# Side-chain swaps in a minibinder against a dodecin domain-containing protein

Target, a dodecin domain-containing protein: MTTIKIVELMGVSSKSWKDAAKEAVKEASKTIRNIQGIDVINQTASVEGGEIVSYRVNLKLSFKVEEEHQ

Starting minibinder, 87 residues: SVVVTFDENKGFAPVFARLRAEAERLEPGVRLNMSGEITIDADGRVTIHQVVTYENGDTLTFDGASVPDEDDPDLVTVTFDETRTPN

The predicted pose of the binder on its target:
Amino acid sequence: MTTIKIVELMGVSSKSWKDAAKEAVKEASKTIRNIQGIDVINQTASVEGGEIVSYRVNLKLSFKVEEEHQ
Amino acid sequence: SVVVTFDENKGFAPVFARLRAEAERLEPGVRLNMSGEITIDADGRVTIHQVVTYENGDTLTFDGASVPDEDDPDLVTVTFDETRTPN
């Protein structure tokens, strides 16, 4: 039996939405094992002087829960 | 109203340039700053909110949401609502 846990994260980048998502997953992987995937909820950006200055990605990260403690 | 058709995968610079040009046309020779938000939701719909602040205190707000272009599936079209608030 497989149990999947989901956590919600926001990635932030000055470069791109792709980089924002990549950085969020990288940071999460430091403490979360068995990451299965992500589901992007939305992408936002702050604009100043006609240029994007911050990219944000809201995502749900799924990972497999280890069952050793049944 | 301002209408922009563009390829969102190539960035939003054409949108900001068009909005800045319109803001400059509406108050010629007045310094302005432009700031705002872009949102892309789970369905891929793009919402663009931009606020223009003129040095004389006037503000101009652009709000629009994308629809797919009828002729080119790689493009989206945004029609902006404008709200002007004199100082």

The site on the target runs from Val40 to Ile52, two strand segments joined by a turn at Gly49 and Gly50, and includes Arg56 and the helical Trp17. The binder lays its second strand alongside. Its Met34, Gly36, Ile38 and Ile40, followed by Ala42 in a loop, form backbone hydrogen bonds with the target's Gly49, Val47, Ala45, Gln43 and Ile41, respectively. The binder's first helix brings Phe12 against the target's Trp17, and Phe16 against its Val47 and Gly50.

All structures and binding changes here are computed from predicted interfaces, not measured. Each variant is built on the working design, the best so far, and its swaps are carried forward only if it improves on that design.

## S35R and I38F

The interface after S35R and I38F is predicted to be far less stable. Binder Ser35 only grazes the target, but Ile38 packs against the target's Val47 and Ile52. The variant has no reliable bound structure. A rigid phenyl ring may crowd the space that isoleucine fills, although the arginine could also contribute.

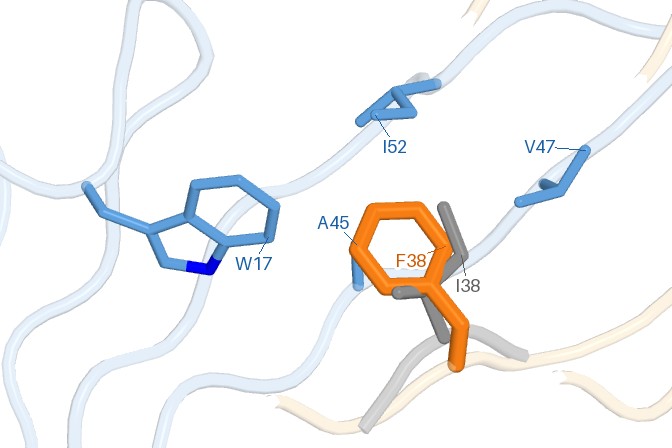
I38F near the target's Trp17, Ala45, Val47 and Ile52, with the old side chain gray, the new one orange and target residues blue. Each close-up shows one of several predicted models, with close polar atoms joined by dashes; only those that persist from model to model count as bonds in the text.

## M34D

Adding M34D to the binder should make binding much tighter, and this variant becomes the working design. Aspartate keeps methionine's backbone hydrogen bond to the target's Gly49. Elsewhere, binder Ile38 gains packing on the target's Ala45, while binder Glu37 loses a hydrogen bond to Ser46 and binder Gln50 loosens against Val47. A short polar side chain may suit the exposed backbone of a glycine turn, but the contacts do not explain so large a gain.

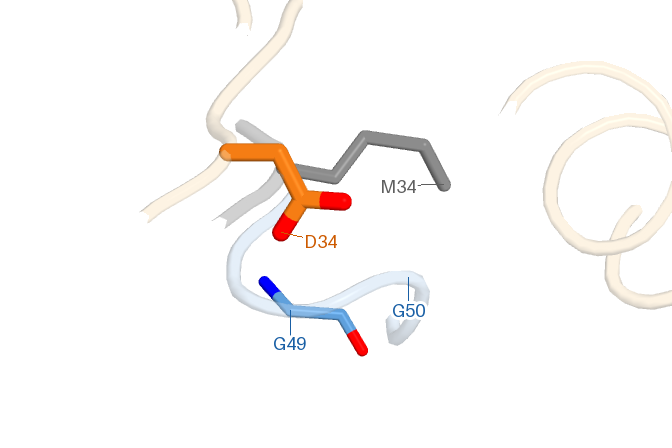
M34D beside the target's Gly49 and Gly50.

## F12V and S35N

When F12V and S35N are modeled, the complex is strongly destabilized, and no dependable pose emerges. Binder Phe12 rests on the target's Trp17, whose broad indole ring suits a large nonpolar partner. Valine may be too short to reach it, though its effect cannot be separated from that of Asn35 at the edge of the interface.

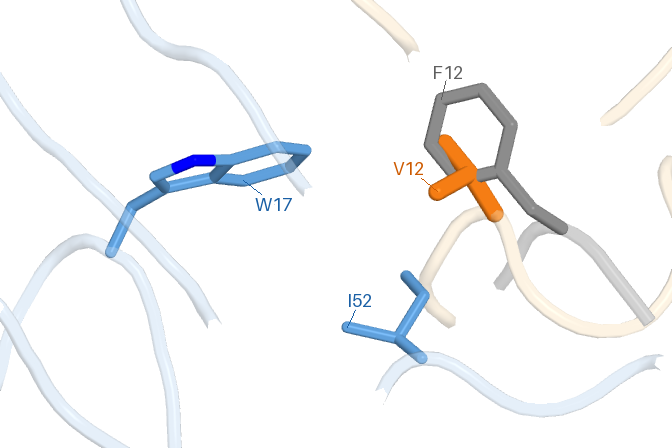
F12V with the target's Trp17 and Ile52.

## I38A, I40V and D41Y

With I38A, I40V and D41Y, the predicted interface is much less stable, and the binder cannot be placed with confidence. In the working design, Ile38 covers the target's Ala45, Val47 and Ile52, Ile40 meets its Trp17, and Asp41 hardly touches it. Shortening both isoleucines plausibly leaves gaps in the hydrophobic packing, while the tyrosine's part is unknown.

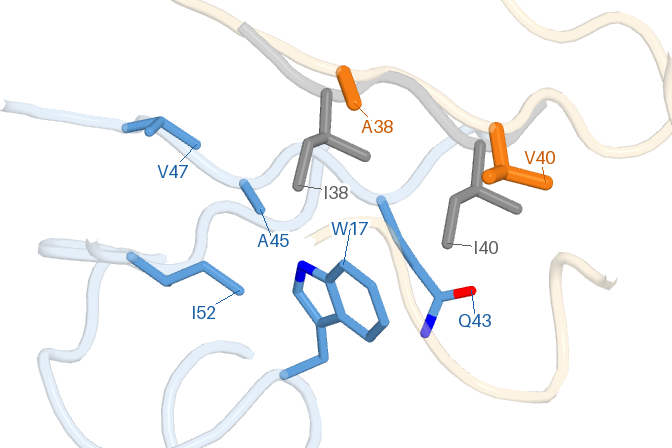
I38A and I40V facing the target's Trp17, Gln43, Ala45, Val47 and Ile52.

## E8P, V30D and D34M

Introducing E8P, V30D and D34M should weaken binding. Binder loop positions 8 and 30 make no lasting contact with the target before or after. Met34 forms backbone hydrogen bonds to both Gly49 and Gly50 of the target, and both helix phenylalanines reach its Ile52, but binder Ile38 loses Ala45. The result agrees with the earlier preference for Asp34, although the loop swaps may share responsibility.

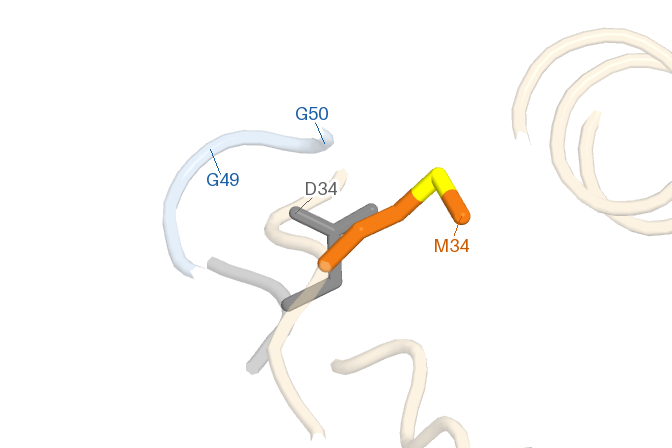
D34M beside the target's Gly49 and Gly50.

## F16S

Modeling F16S destabilizes the complex. Binder Phe16 covers the target's Val47 and Gly50, whereas serine reaches only Gly50. Binder Phe12 leaves the target's Trp17 for Val47 and Ile52, and binder Glu8 now touches Trp17. This rearrangement apparently fails to make up for the missing ring, which suggests that the patch needs a large nonpolar cover.

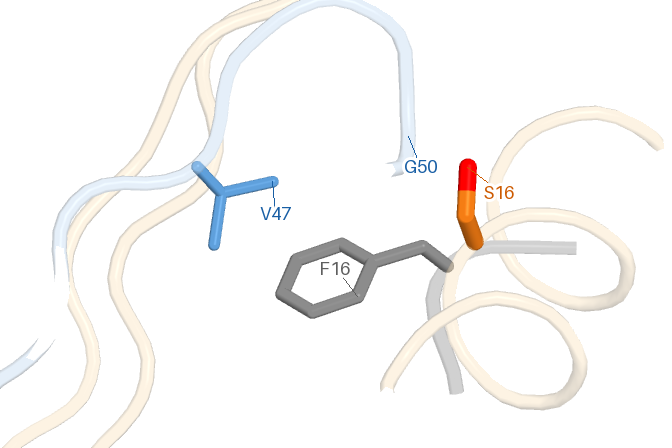
F16S opposite the target's Val47 and Gly50.

## F16V and E37D

The interface after F16V and E37D is predicted to be far less stable. Binder Val16 still touches the target's Val47 and Gly50 and adds Ile52, while Asp37 preserves glutamate's salt bridge to the target's Arg56. Binder Ile38, however, loses Ala45. The contacts say little about why the penalty is so large; the shorter side chains may reach their partners only with poorer geometry.

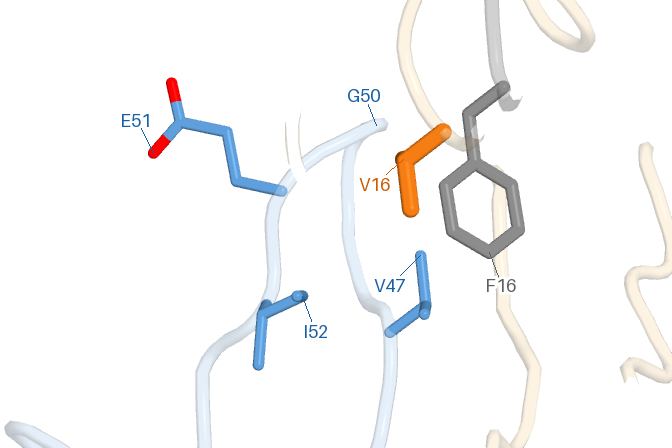
F16V near the target's Val47, Gly50, Glu51 and Ile52.

## I38M

I38M alone should make binding much weaker. Methionine keeps the backbone hydrogen bond and packing with the target's Ala45 and reaches its Trp17, but gives up Val47 and Ile52. New contacts between binder Glu37 and the target's Ser46 do not compensate. Hydrophobicity alone therefore seems insufficient: isoleucine's branched shape, which also favors strands, appears to fit where a flexible, unbranched chain does not.

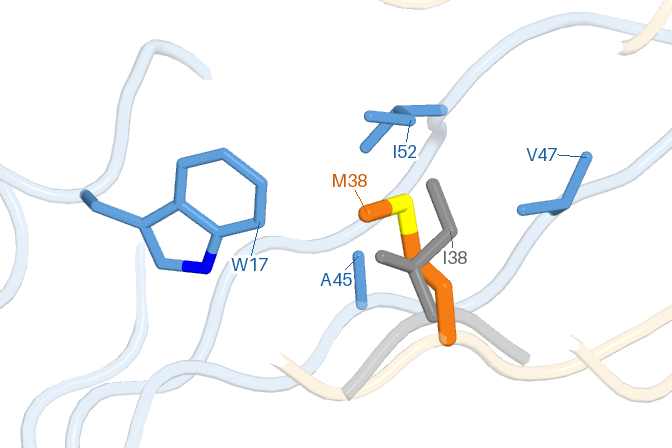
I38M among the target's Trp17, Ala45, Val47 and Ile52.

## S35A and I40Y

When S35A and I40Y are modeled, the complex is greatly destabilized. Binder Ala35 remains marginal to the interface. Tyr40 retains isoleucine's contact with the target's Trp17 and backbone bond to Gln43, and now packs on Gln43 too. However, the backbone bond from binder Ala42 to the target's Ile41 disappears, so the bulky ring may be prying open this end of the paired strands.

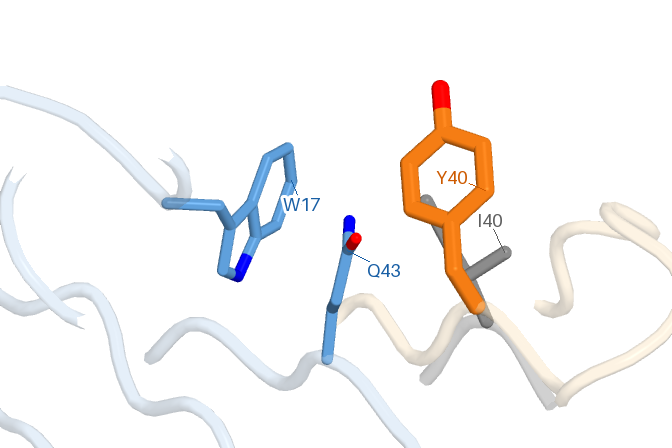
I40Y with the target's Trp17 and Gln43.

## F16V, E37K and I38E

Together, F16V, E37K and I38E give a much less stable predicted interface, with no trustworthy pose. Lysine puts a positive charge where binder Glu37 pairs with the target's positive Arg56. Glutamate brings a charge to the nonpolar patch under binder Ile38, and valine removes the ring at position 16. Any of these could be costly.

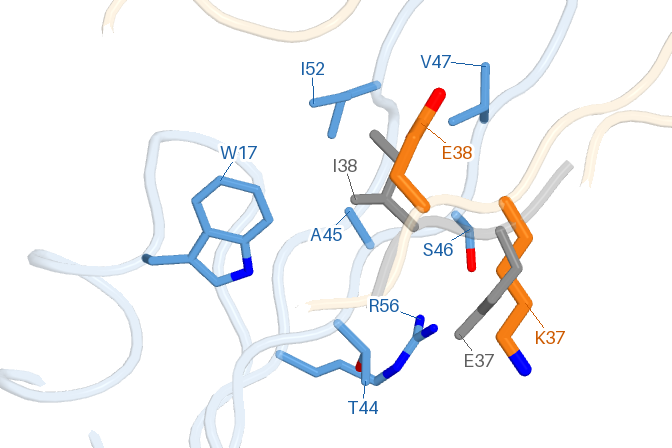
I38E and E37K, laid onto the earlier design's pose, near the target's Ala45, Val47, Ile52 and Arg56.

## F16Q, E37N and T39N

Adding F16Q, E37N and T39N should weaken binding considerably. Binder Gln16 still meets the target's Val47 and Gly50, but with a polar amide replacing the ring. Asn37 makes a hydrogen bond to the target's Arg56 in place of a salt bridge. Asn39 keeps threonine's packing on the target's Thr44 and adds a hydrogen bond to its Asn42. The lost ring and charge are plausible causes, though neither is isolated.

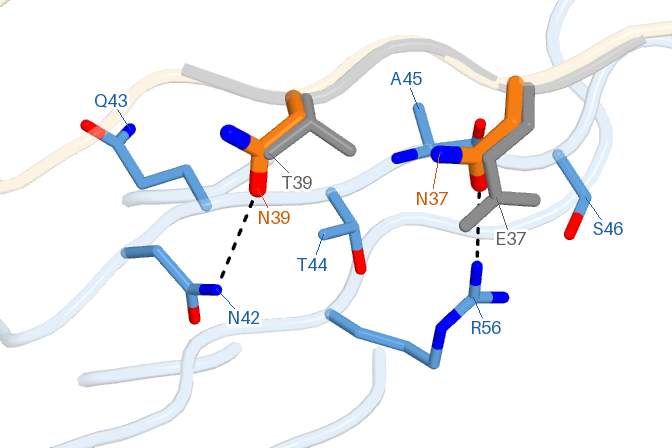
E37N and T39N across from the target's Asn42, Thr44, Ser46 and Arg56.

## D34G and I40M

The modeled complex is strongly destabilized by D34G and I40M. Both binder positions keep their backbone bonds, to the target's Gly49 and Gln43 respectively, and Met40 still packs on its Trp17. The contacts thus leave the loss unexplained. One possibility is that glycine and methionine, both more flexible than the residues they replace, hold the strand less firmly in shape.

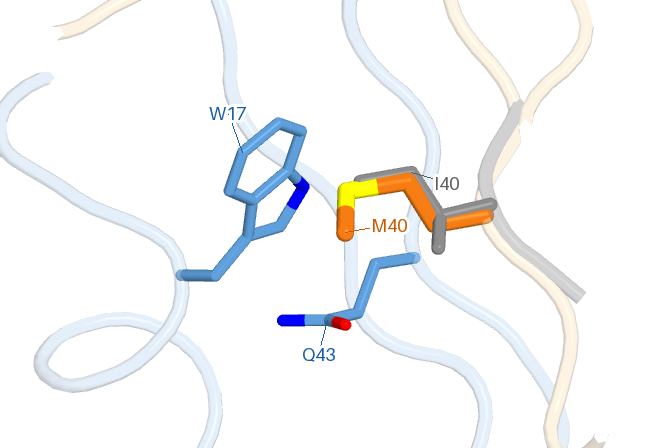
I40M with the target's Trp17 and Gln43.

## E37M and I38Y

The interface after E37M and I38Y is predicted to be far less stable, and no convincing bound structure results. Methionine cannot replace binder Glu37's salt bridge to the target's Arg56. Tyrosine, like phenylalanine earlier, may be the wrong shape for the space beside the target's Val47 and Ile52.

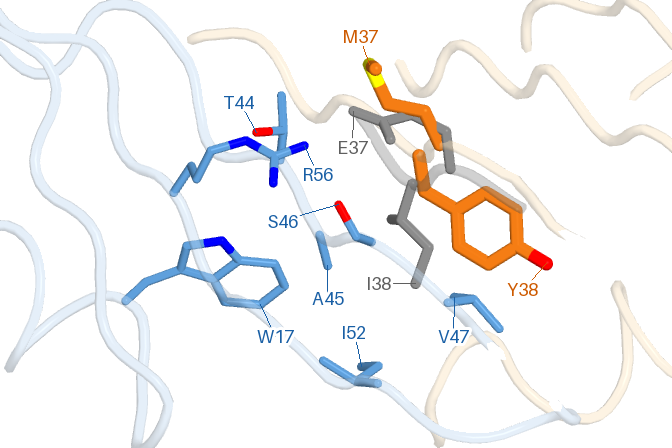
I38Y and E37M near the target's Ala45, Val47, Ile52 and Arg56.

## S35N, G36Q and E37Q

S35N, G36Q and E37Q should make binding much weaker, and the binder's placement becomes uncertain. Binder Gly36 forms a backbone bond with the target's Val47, and a glutamine side chain may not fit at such close quarters. Gln37 also removes the charge facing the target's Arg56. Neither effect can be separated from that of the peripheral Asn35.

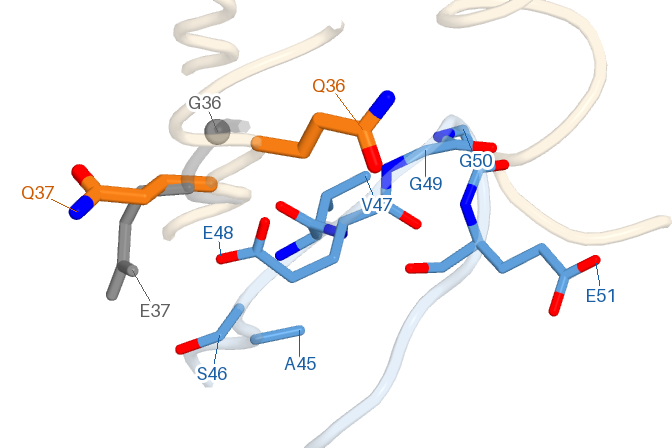
E37Q and G36Q, laid onto the earlier design's pose, beside the target's Ser46, Val47 and Glu48.

## L32F and T39N

When L32F and T39N are modeled, the complex is stabilized, and both swaps enter the working design. Binder Asn39 again adds a hydrogen bond to the target's Asn42 while packing on its Thr44, this time with Phe16 and Glu37 intact. Binder Asp34 also gains packing on the target's Gly49. An amide suits these polar neighbors, but Phe32, which like leucine makes no persistent target contact, could help indirectly.

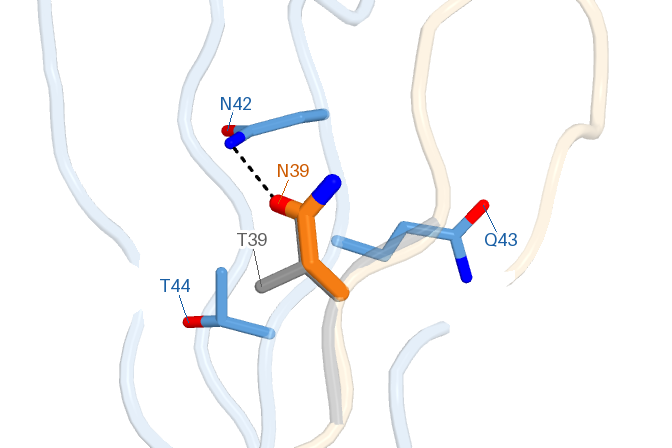
T39N facing the target's Asn42, Gln43 and Thr44.

## E8P, S35K and Q50Y

With E8P, S35K and Q50Y, the interface is predicted to be more stable, and all three are kept. Binder Gln50 only brushes the target's Val47, whereas Tyr50 packs against it and hydrogen-bonds to the backbone of the target's Gly50. Binder Phe16 extends onto the target's Glu51 and Ile52, and the Asp34 side chain shifts its hydrogen bond from the Gly49 backbone to that of Gly50.

Tyrosine offers the likeliest explanation, since its ring suits valine and its hydroxyl suits exposed backbone. It is not tested alone, however. Pro8 stays clear of the target, and Lys35, like serine, only skims its Val47 and Glu48.

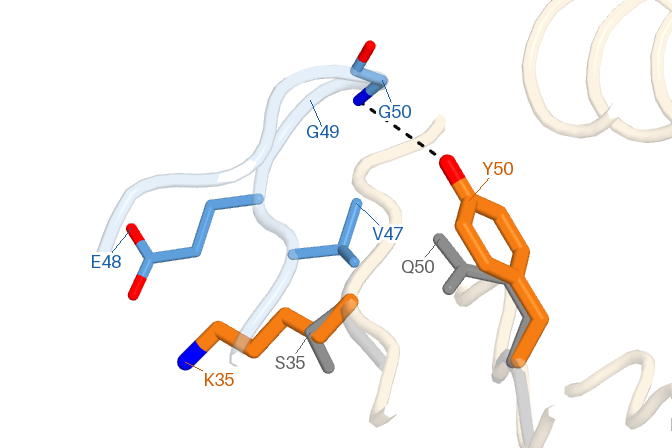
Q50Y and S35K around the target's Val47, Glu48, Gly49 and Gly50.

## The resulting design

The best design overall: SVVVTFDPNKGFAPVFARLRAEAERLEPGVRFNDKGEINIDADGRVTIHYVVTYENGDTLTFDGASVPDEDDPDLVTVTFDETRTPN

It carries E8P, L32F, M34D, S35K, T39N and Q50Y. Its interface is modeled with confidence, and it is predicted to bind much more tightly than the starting design.

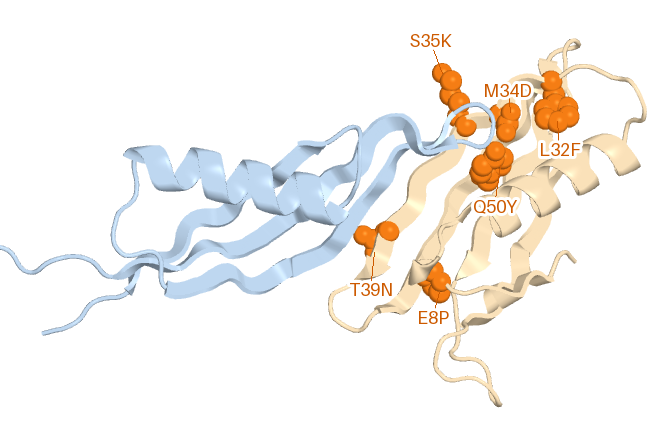
The whole final complex, with the target pale blue, the binder pale orange and side chains that differ from the start as orange spheres.

## What this target wants from a binder

The predictions favor a binder strand that pairs with the target's backbone from Ile41 to Gly49 and covers the nonpolar surface of Trp17, Ala45, Val47 and Ile52. Single swaps give the firmest guidance: branched isoleucine at binder position 38, a large nonpolar residue such as phenylalanine at 16, and aspartate over methionine at 34, beside the target's glycine turn.

Combined swaps more tentatively favor keeping the binder's Phe12 and Ile40 against the target's Trp17, Gly36 close to its Val47, and Glu37 opposite its Arg56. They also support binder Asn39 near the target's Asn42, and binder Tyr50 bridging its Val47 and Gly50.

The changes to avoid, on these predictions, are reshaping or charging binder position 38, shrinking the helix phenylalanines, adding bulk at 36 or 40, and removing the negative charge at 37. Extra contacts appear to help mainly when this central packing and strand pairing stay intact.